# Editing a minibinder against a Bacillaceae host attachment protein

The target was a Bacillaceae protein annotated as "protein required for attachment to host cells", or possibly one domain of it.

Target sequence: MSFKKTLSVLENLYLQKPDKLLTVYLNTDRSDPDQQGGEWKIALKNGFNRLEEYLESTPEEKERLQAIRPKVENYVHSLERELPRSFIIFASADSGIWETFELQVPVETNFYWEENPHLDQLKSLHEEYPYTGLVLLQQNQIKILTSAFGEIQSSEFMEFDLETDDWRKHEGPHHSDASMGSGGGKANQQEEFESRLKANQQRWWKSLGSILDKKAADEKWERIVLVGDKEEAAVLEENMNKEVHETIGKNLLNENEHKVVEKLLA

Starting minibinder, 76 residues: SDGEKIPADLSKFANWLKPDDDGDDEDDENTVVRKGVSKETGKPYRIVISEDEDEPKAYEVSQERYDEVRAEIRAR

Predicted starting complex, target first:
């Protein structure tokens, strides 16, 4: 399910008391010096303790929160040896909601217990780091990156032969004829060769467009960015059914992939 | 019994349930299945959100089936 549709489901959740929804944002970013001391464990415990304290006057709600708490704590602790930079968790007791996100971008730690999910940070992160197909073009080479939430999800390199399958280095036999003298022979031969190369490039663009449309669907791209010669990118775009959101006139194919994502999508 | 398929506006449903991963109510890569109760009529529905379709679809279900799913969730 695409993130956009997942978000739509979350946006329309409404639970009636005493079945309410827990929203947890938990910063577990180990690059933060404070997190190396296990501060996320304290924050997780204190977040639940604070909610349970606020629910003392509503014991049916407190009971539901207490039913959820071990599931959330066990889930987060199970990943202690491979902590993401953040967790986002949506959970309910009576309706059985359980939706989790393990992200490589930080969040501000907060706990919410409401009839609907608290989505402000999730939406902000999605706006900053949408699922992006980044297509780097140079000559007959292409690199396809999928990026989301500040991270490269996948990378694929392709190289295309612009020659035809029936490539003949000399374009096949020439009919020798006196009427094909200097005016017709060489000039016609070069035009025919260039026309065949142009036709093969057109088939290549059409094939690549189909590949990118399929990749966009499979990887759930929300944005497509083409990077390379703007005239070639425009031709590629004409052969795609998916919308291209940006074209960048730079040659970045041989750059480090993480640097490219940071430079273009940060 | 399941009723006729209708287009669904998700905002018009409440008392949402996420069915267990057994039977025909399982989510898959391109579909999400939920149960909810119409705010207007009080009738329960099976709601299917598909990657390939712009609108969710709702299928009326019996109150008995809705109550069974709710009881199954609570029994865990």
């Amino acid at each position: 399910m695409s993130f956009k549709k997942t978000l739509s489901v979350l946006e329309n959740l409404y639970l009636q008391k005493p079945d309410k929804l827990l929203t947890v944002y938990l910063n577990t970013d180990r690059s933060d010096p404070d997190q190396q001391g296990g501060e996320w464990k304290i924050a997780l415990k204190n977040g639940f303790n604070r909610l349970e304290e606020y629910l003392e006057s509503t014991p049916e709600e407190k009971e539901r929160l207490q039913a959820i708490r071990p599931k959330v704590e066990n889930y987060v602790h199970s990943l202690e040896r491979e902590l993401p930079r953040s967790f986002i968790i949506f959970a309910s007791a009576d309706s059985g909601i359980w939706e989790t996100f393990e992200l490589q971008v930080p969040v501000e730690t907060n706990f919410y217990w409401e009839e609907n999910p608290h989505l402000d940070q999730l939406k902000s992160l999605h706006e900053e780091y949408p699922y992006t197909g980044l297509v780097l073009l140079q000559q007959n080479q292409i690199k396809i990156l999928t990026s989301a939430f500040g991270e490269i999800q996948s990378s694929e390199f392709m190289e295309f032969d612009l020659e035809t399958d029936d490539w003949r280095k000399h374009e096949g036999p020439h009919h020798s004829d006196a009427s094909m003298g200097s005016g017709g022979g060489k000039a016609n031969q070069q035009e025919e060769f260039e026309s065949r190369l142009k036709a093969n490039q057109q088939r290549w663009w059409k094939s690549l467009g189909s590949i990118l449309d399929k990749k966009a669907a499979d990887e759930k791209w929300e944005r497509i960015v083409l990077v390379g010669d703007k005239e070639e990118a425009a031709v590629l775009e004409e052969n795609m059914n998916k919308e291209v959101h940006e074209t960048i006139g730079k040659n970045l194919l041989n750059e480090n992939e993480h640097k490219v994502v940071e430079k273009l999508l940060a | 019994s399941d009723g006729e398929k209708i287009p669904a506006d998700l905002s018009k449903f409440a008392n949402w349930l996420k069915p267990d991963d057994d039977g025909d109510d399982e989510d898959d890569e391109n579909t999400v299945v939920r149960k909810g109760v119409s705010k207007e009529t009080g009738k329960p529905y099976r709601i299917v959100i598909s990657e390939d379709e712009d609108e969710p679809k709702a299928y009326e279900v019996s109150q008995e089936r809705y109550d069974e799913v709710r009881a199954e969730i609570r029994a865990r």

The site combined the target's N-terminal stretch, from M1 through a helix to Q16, with a loop and strand running from A93 to E99. Every structure and every effect on binding described here came from computation rather than experiment.

Each mutant carried one edit to the binder and was compared with the parent sequence, the best design up to that point.

## 1. K to Y at position 35

Binder K35, in the first strand, had no lasting contact with the target. Following the edit, the binder was predicted to bind more tightly, and Y35 joined the parent sequence.

The tyrosine found no steady partner either. Elsewhere, binder I49 settled against target M1, while binder E51 lost a backbone hydrogen bond to target K5. The benefit was probably indirect.

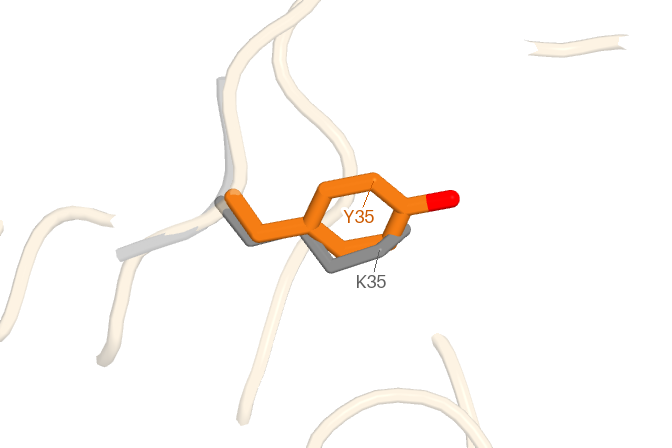
K to Y at position 35, with the old side chain gray and the new one orange; target residues, otherwise blue, are too distant to appear. These views use one predicted model apiece and draw its polar contacts as dashes; a bond that most other predictions lack is treated as absent in the text.

## 2. D to N at position 54

Binder D54, in a loop, only grazed target K5. The computed verdict on this edit was destabilizing for binding.

N54 made no steady target contact, although binder N15 gained a hydrogen bond to target Q16. Removing a negative charge near the lysine may have cost some electrostatic attraction.

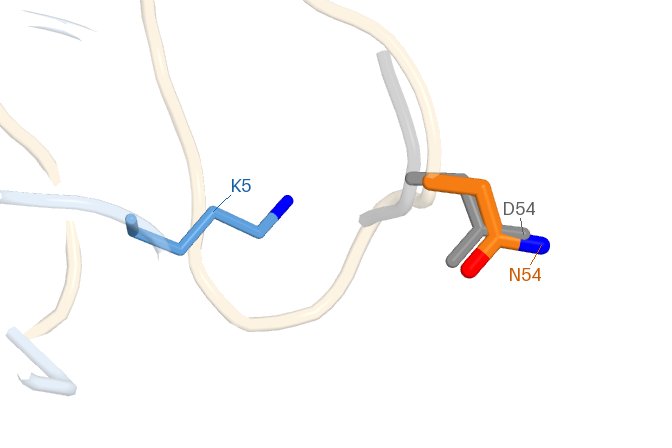
D to N at position 54, beside target K5.

## 3. S to Y at position 50

Binder S50, in the second strand, hydrogen-bonded through its backbone to target K5. Tyrosine seemed to diminish the modelled affinity.

Y50 merely brushed that lysine, and binder I49 lost its contact with target M1. The bulky ring may have shifted the strand.

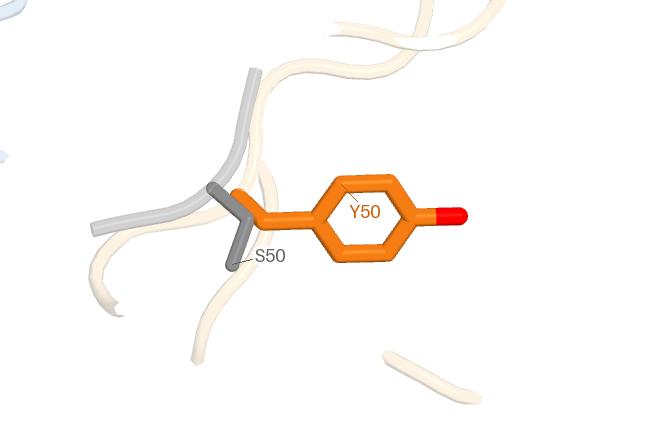
S to Y at position 50, with no target residue near enough to draw.

## 4. I to M at position 73

I73, in the binder's helix, rested against target S95. The predicted interaction between the target and this mutant suffered badly.

The mutant could not be placed reliably on the target, leaving no new contacts to interpret. Branched isoleucine may have provided a fit that flexible methionine could not.

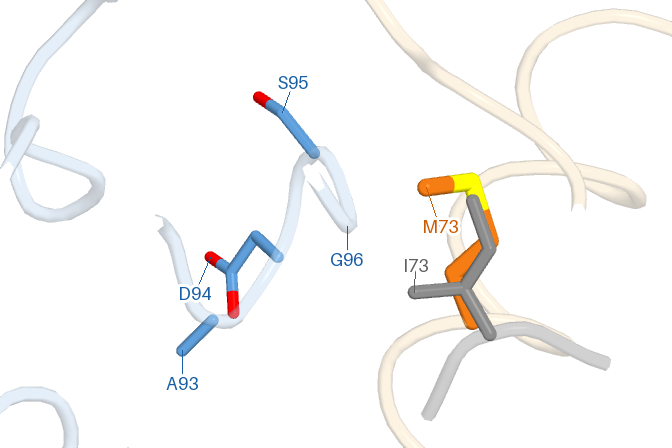
I to M at position 73, with target A93, D94, S95 and G96.

## 5. E to Y at position 29

Binder loop residue E29 shared a backbone-to-backbone hydrogen bond with target M1. The change to tyrosine decreased the binder's predicted affinity.

Y29 had no stable contact with the target. Since tyrosine offers the same backbone groups, the loss suggested a change in how the loop sat.

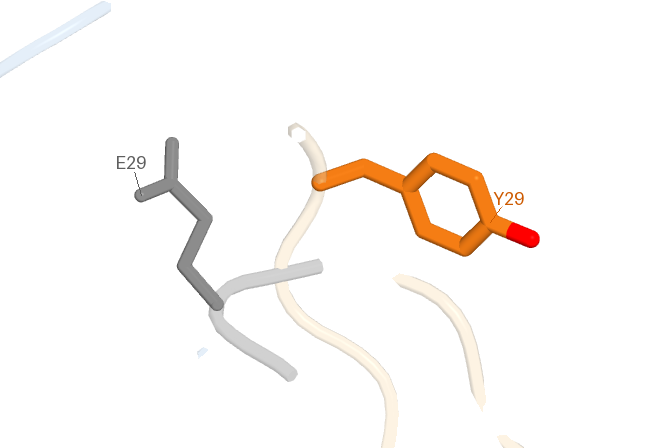
E to Y at position 29, with the old binder laid onto the new pose and no target residue close enough to show.

## 6. L to F at position 10

Binder L10, in a loop, nestled against V9 and N12 on the target's helix. After this edit, the binder was expected to bind far less tightly.

No dependable bound arrangement emerged. Both side chains are hydrophobic, so the likely problem was shape, with a rigid ring crowding a space that suited leucine.

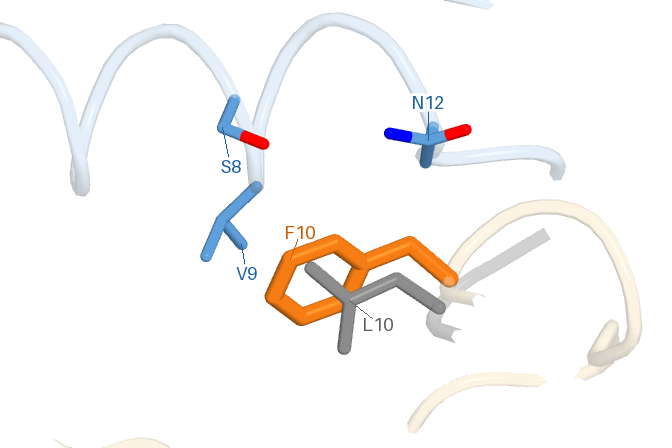
L to F at position 10, with target S8, V9 and N12.

## 7. E to M at position 53

The backbone of binder loop residue E53 hydrogen-bonded to target K5. The prediction classed methionine as destabilizing for binding.

M53 kept that bond, so the contacts did not explain the result. As at position 54, losing an acid near the target's lysine may have mattered.

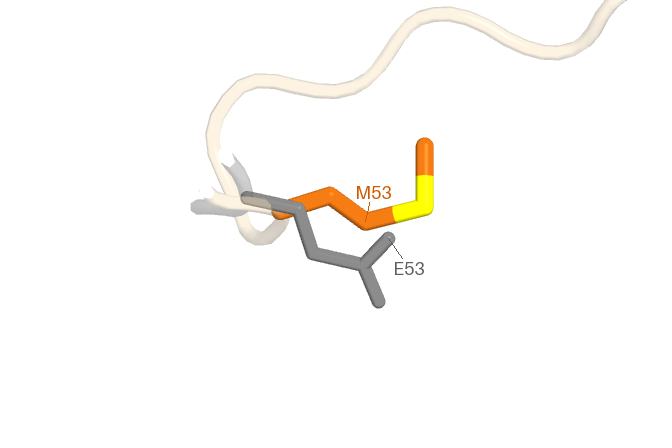
E to M at position 53, with no target residue within drawing range.

## 8. A to S at position 14

Binder A14 sat in a loop without a consistent target partner. Serine appeared to lower the computed affinity.

S14 made only glancing contact with target Y14. Its hydroxyl may have given up some contact with water without gaining a hydrogen bond in return.

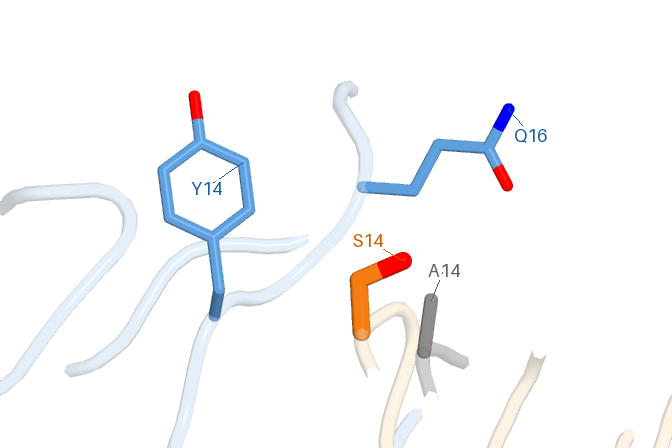
A to S at position 14, with target Y14 and Q16.

## 9. K to H at position 18

Binder loop residue K18 lay against target G96 and I97, hydrogen-bonded to the backbones of target S95 and W98, and formed a salt bridge with target E99. The modelled interaction suffered with histidine.

H18 retained the S95 backbone bond and the I97 contact but lost the rest. Shorter and mostly uncharged, histidine probably could not match lysine's reach.

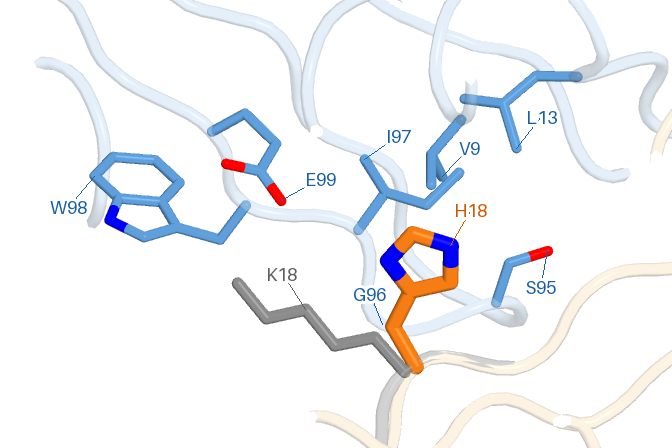
K to H at position 18, with target residues including S95, I97, W98 and E99.

## 10. E to D at position 51

Binder E51, in a loop, touched target S2 and K220 and hydrogen-bonded to that serine's backbone and side chain. The edit increased the binder's predicted affinity, and D51 was carried forward alongside Y35.

Aspartate preserved the serine bonds, added contact with target M1 and formed a salt bridge with target K220. Being one carbon shorter, it may have placed the same charge more favorably.

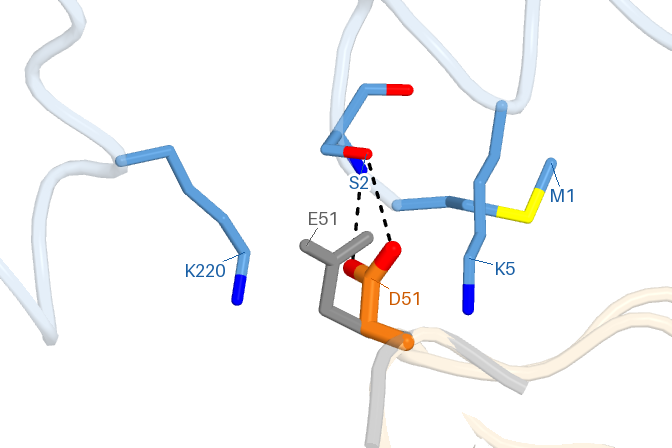
E to D at position 51, with target M1, S2, K5 and K220.

## 11. D to Y at position 51

The binder's new D51 engaged target M1, S2 and K220. Following the switch to tyrosine, binding was predicted to be much weaker.

The mutant's position on the target was uncertain. Taken with the glutamate result, this suggested that the spot suited a compact acid and had little tolerance for a large neutral ring.

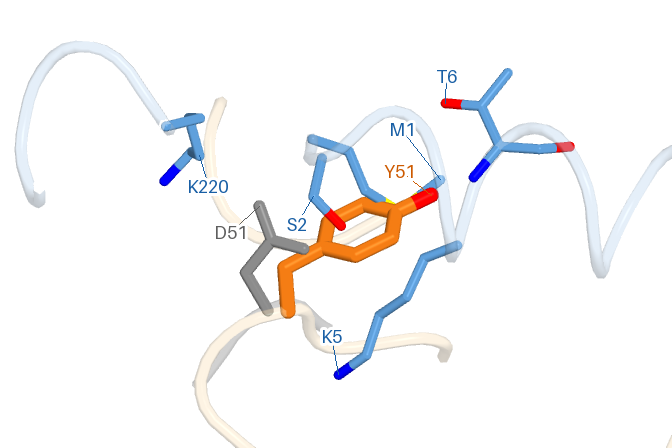
D to Y at position 51, with the mutant laid onto the earlier pose beside target M1, S2, K5, T6 and K220.

## 12. R to N at position 70

In the parent sequence, R70 reached from the binder's helix to hydrogen-bond with target Q16. The computed verdict was strongly destabilizing for binding.

N70 lost that bond and only skimmed target D94. Binder N15 also lost its backbone pairing with target Y14, so the long arginine may have helped seat that binder loop.

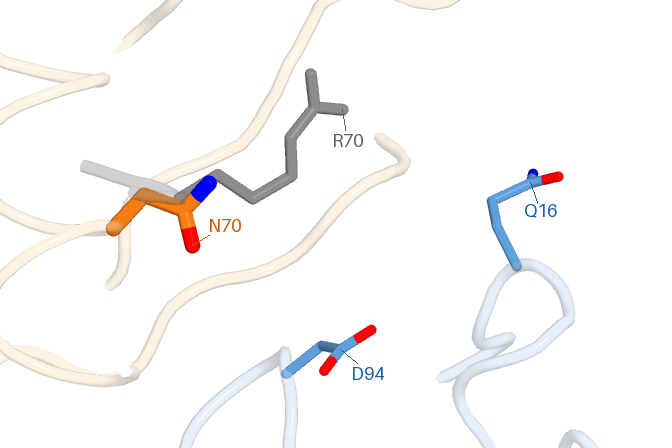
R to N at position 70, with target Q16 and D94.

## 13. A to H at position 14

By this stage, binder A14 rested against target Y14. Histidine seemed to reduce the predicted affinity.

H14 touched target Y14 and Q16 only lightly, and the backbone bond between binder N15 and target Y14 disappeared. Given the serine result as well, this position probably favored a small nonpolar side chain.

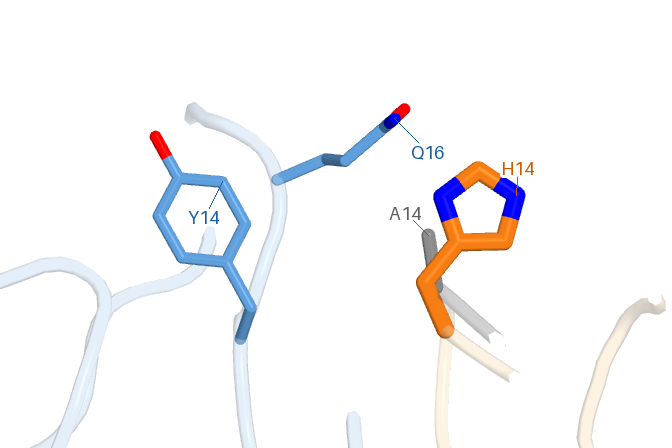
A to H at position 14, with target Y14 and Q16.

## 14. R to Y at position 34

Binder R34, in the first strand, formed a salt bridge with target E99. The predicted interaction benefited from tyrosine, and the edit was kept.

Y34 hydrogen-bonded to target E99 and leaned against target V9. Combining a polar bond with hydrophobic packing apparently outweighed losing the salt bridge, along with hydrogen bonds from binder W16 to target S95 and from binder K18 to target W98.

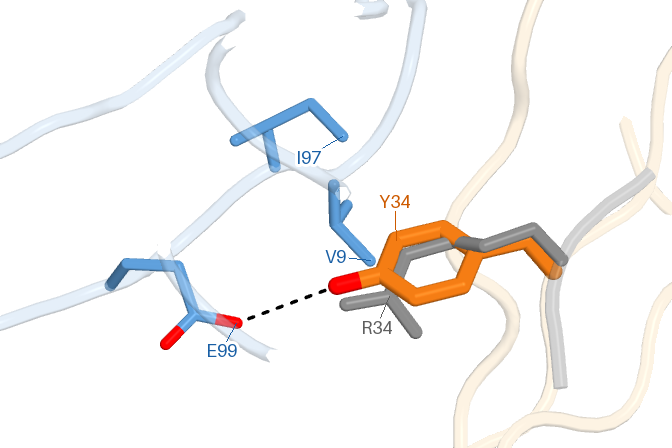
R to Y at position 34, with target V9, I97 and E99.

## What this target wants from a binder

The best design combined R to Y at position 34, K to Y at position 35 and E to D at position 51. Its interface was confidently modelled, and its predicted binding was far better than the starting design's.

Final sequence: SDGEKIPADLSKFANWLKPDDDGDDEDDENTVVYYGVSKETGKPYRIVISDDEDEPKAYEVSQERYDEVRAEIRAR

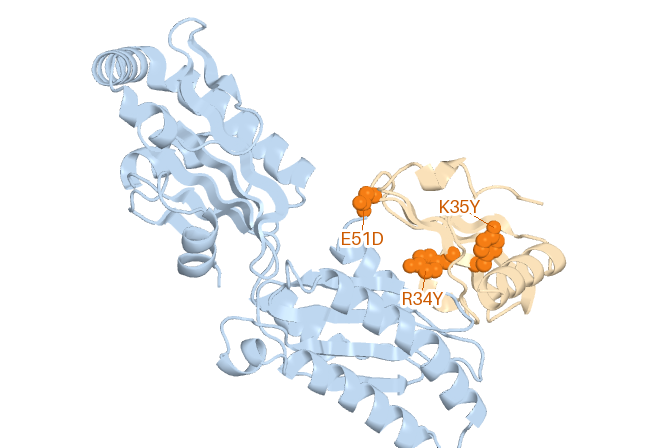
The final complex, with the target pale blue, the binder pale orange and the side chains that differ from the start as orange spheres.

At the target's N-terminus, the predictions favored an acidic binder loop, with a short aspartate at position 51 bonding to target S2 and acids retained at 53 and 54. The backbones of binder E29, S50 and E53 held target M1 and K5.

Along the target's helix and the following loop, they favored leucine at binder position 10, a small alanine at 14 and a long arginine at 70. Tyrosine at binder position 34 linked target V9 and E99, while tyrosine at 35 helped without a steady contact. Against the target's second segment, the preferred binder residues were a long, charged lysine at 18 and a branched isoleucine at 73.

The predictions argued most strongly against phenylalanine at binder position 10, tyrosine at 51, asparagine at 70 and methionine at 73. They also cautioned against treating a side chain as free to change just because its residue bound through the backbone.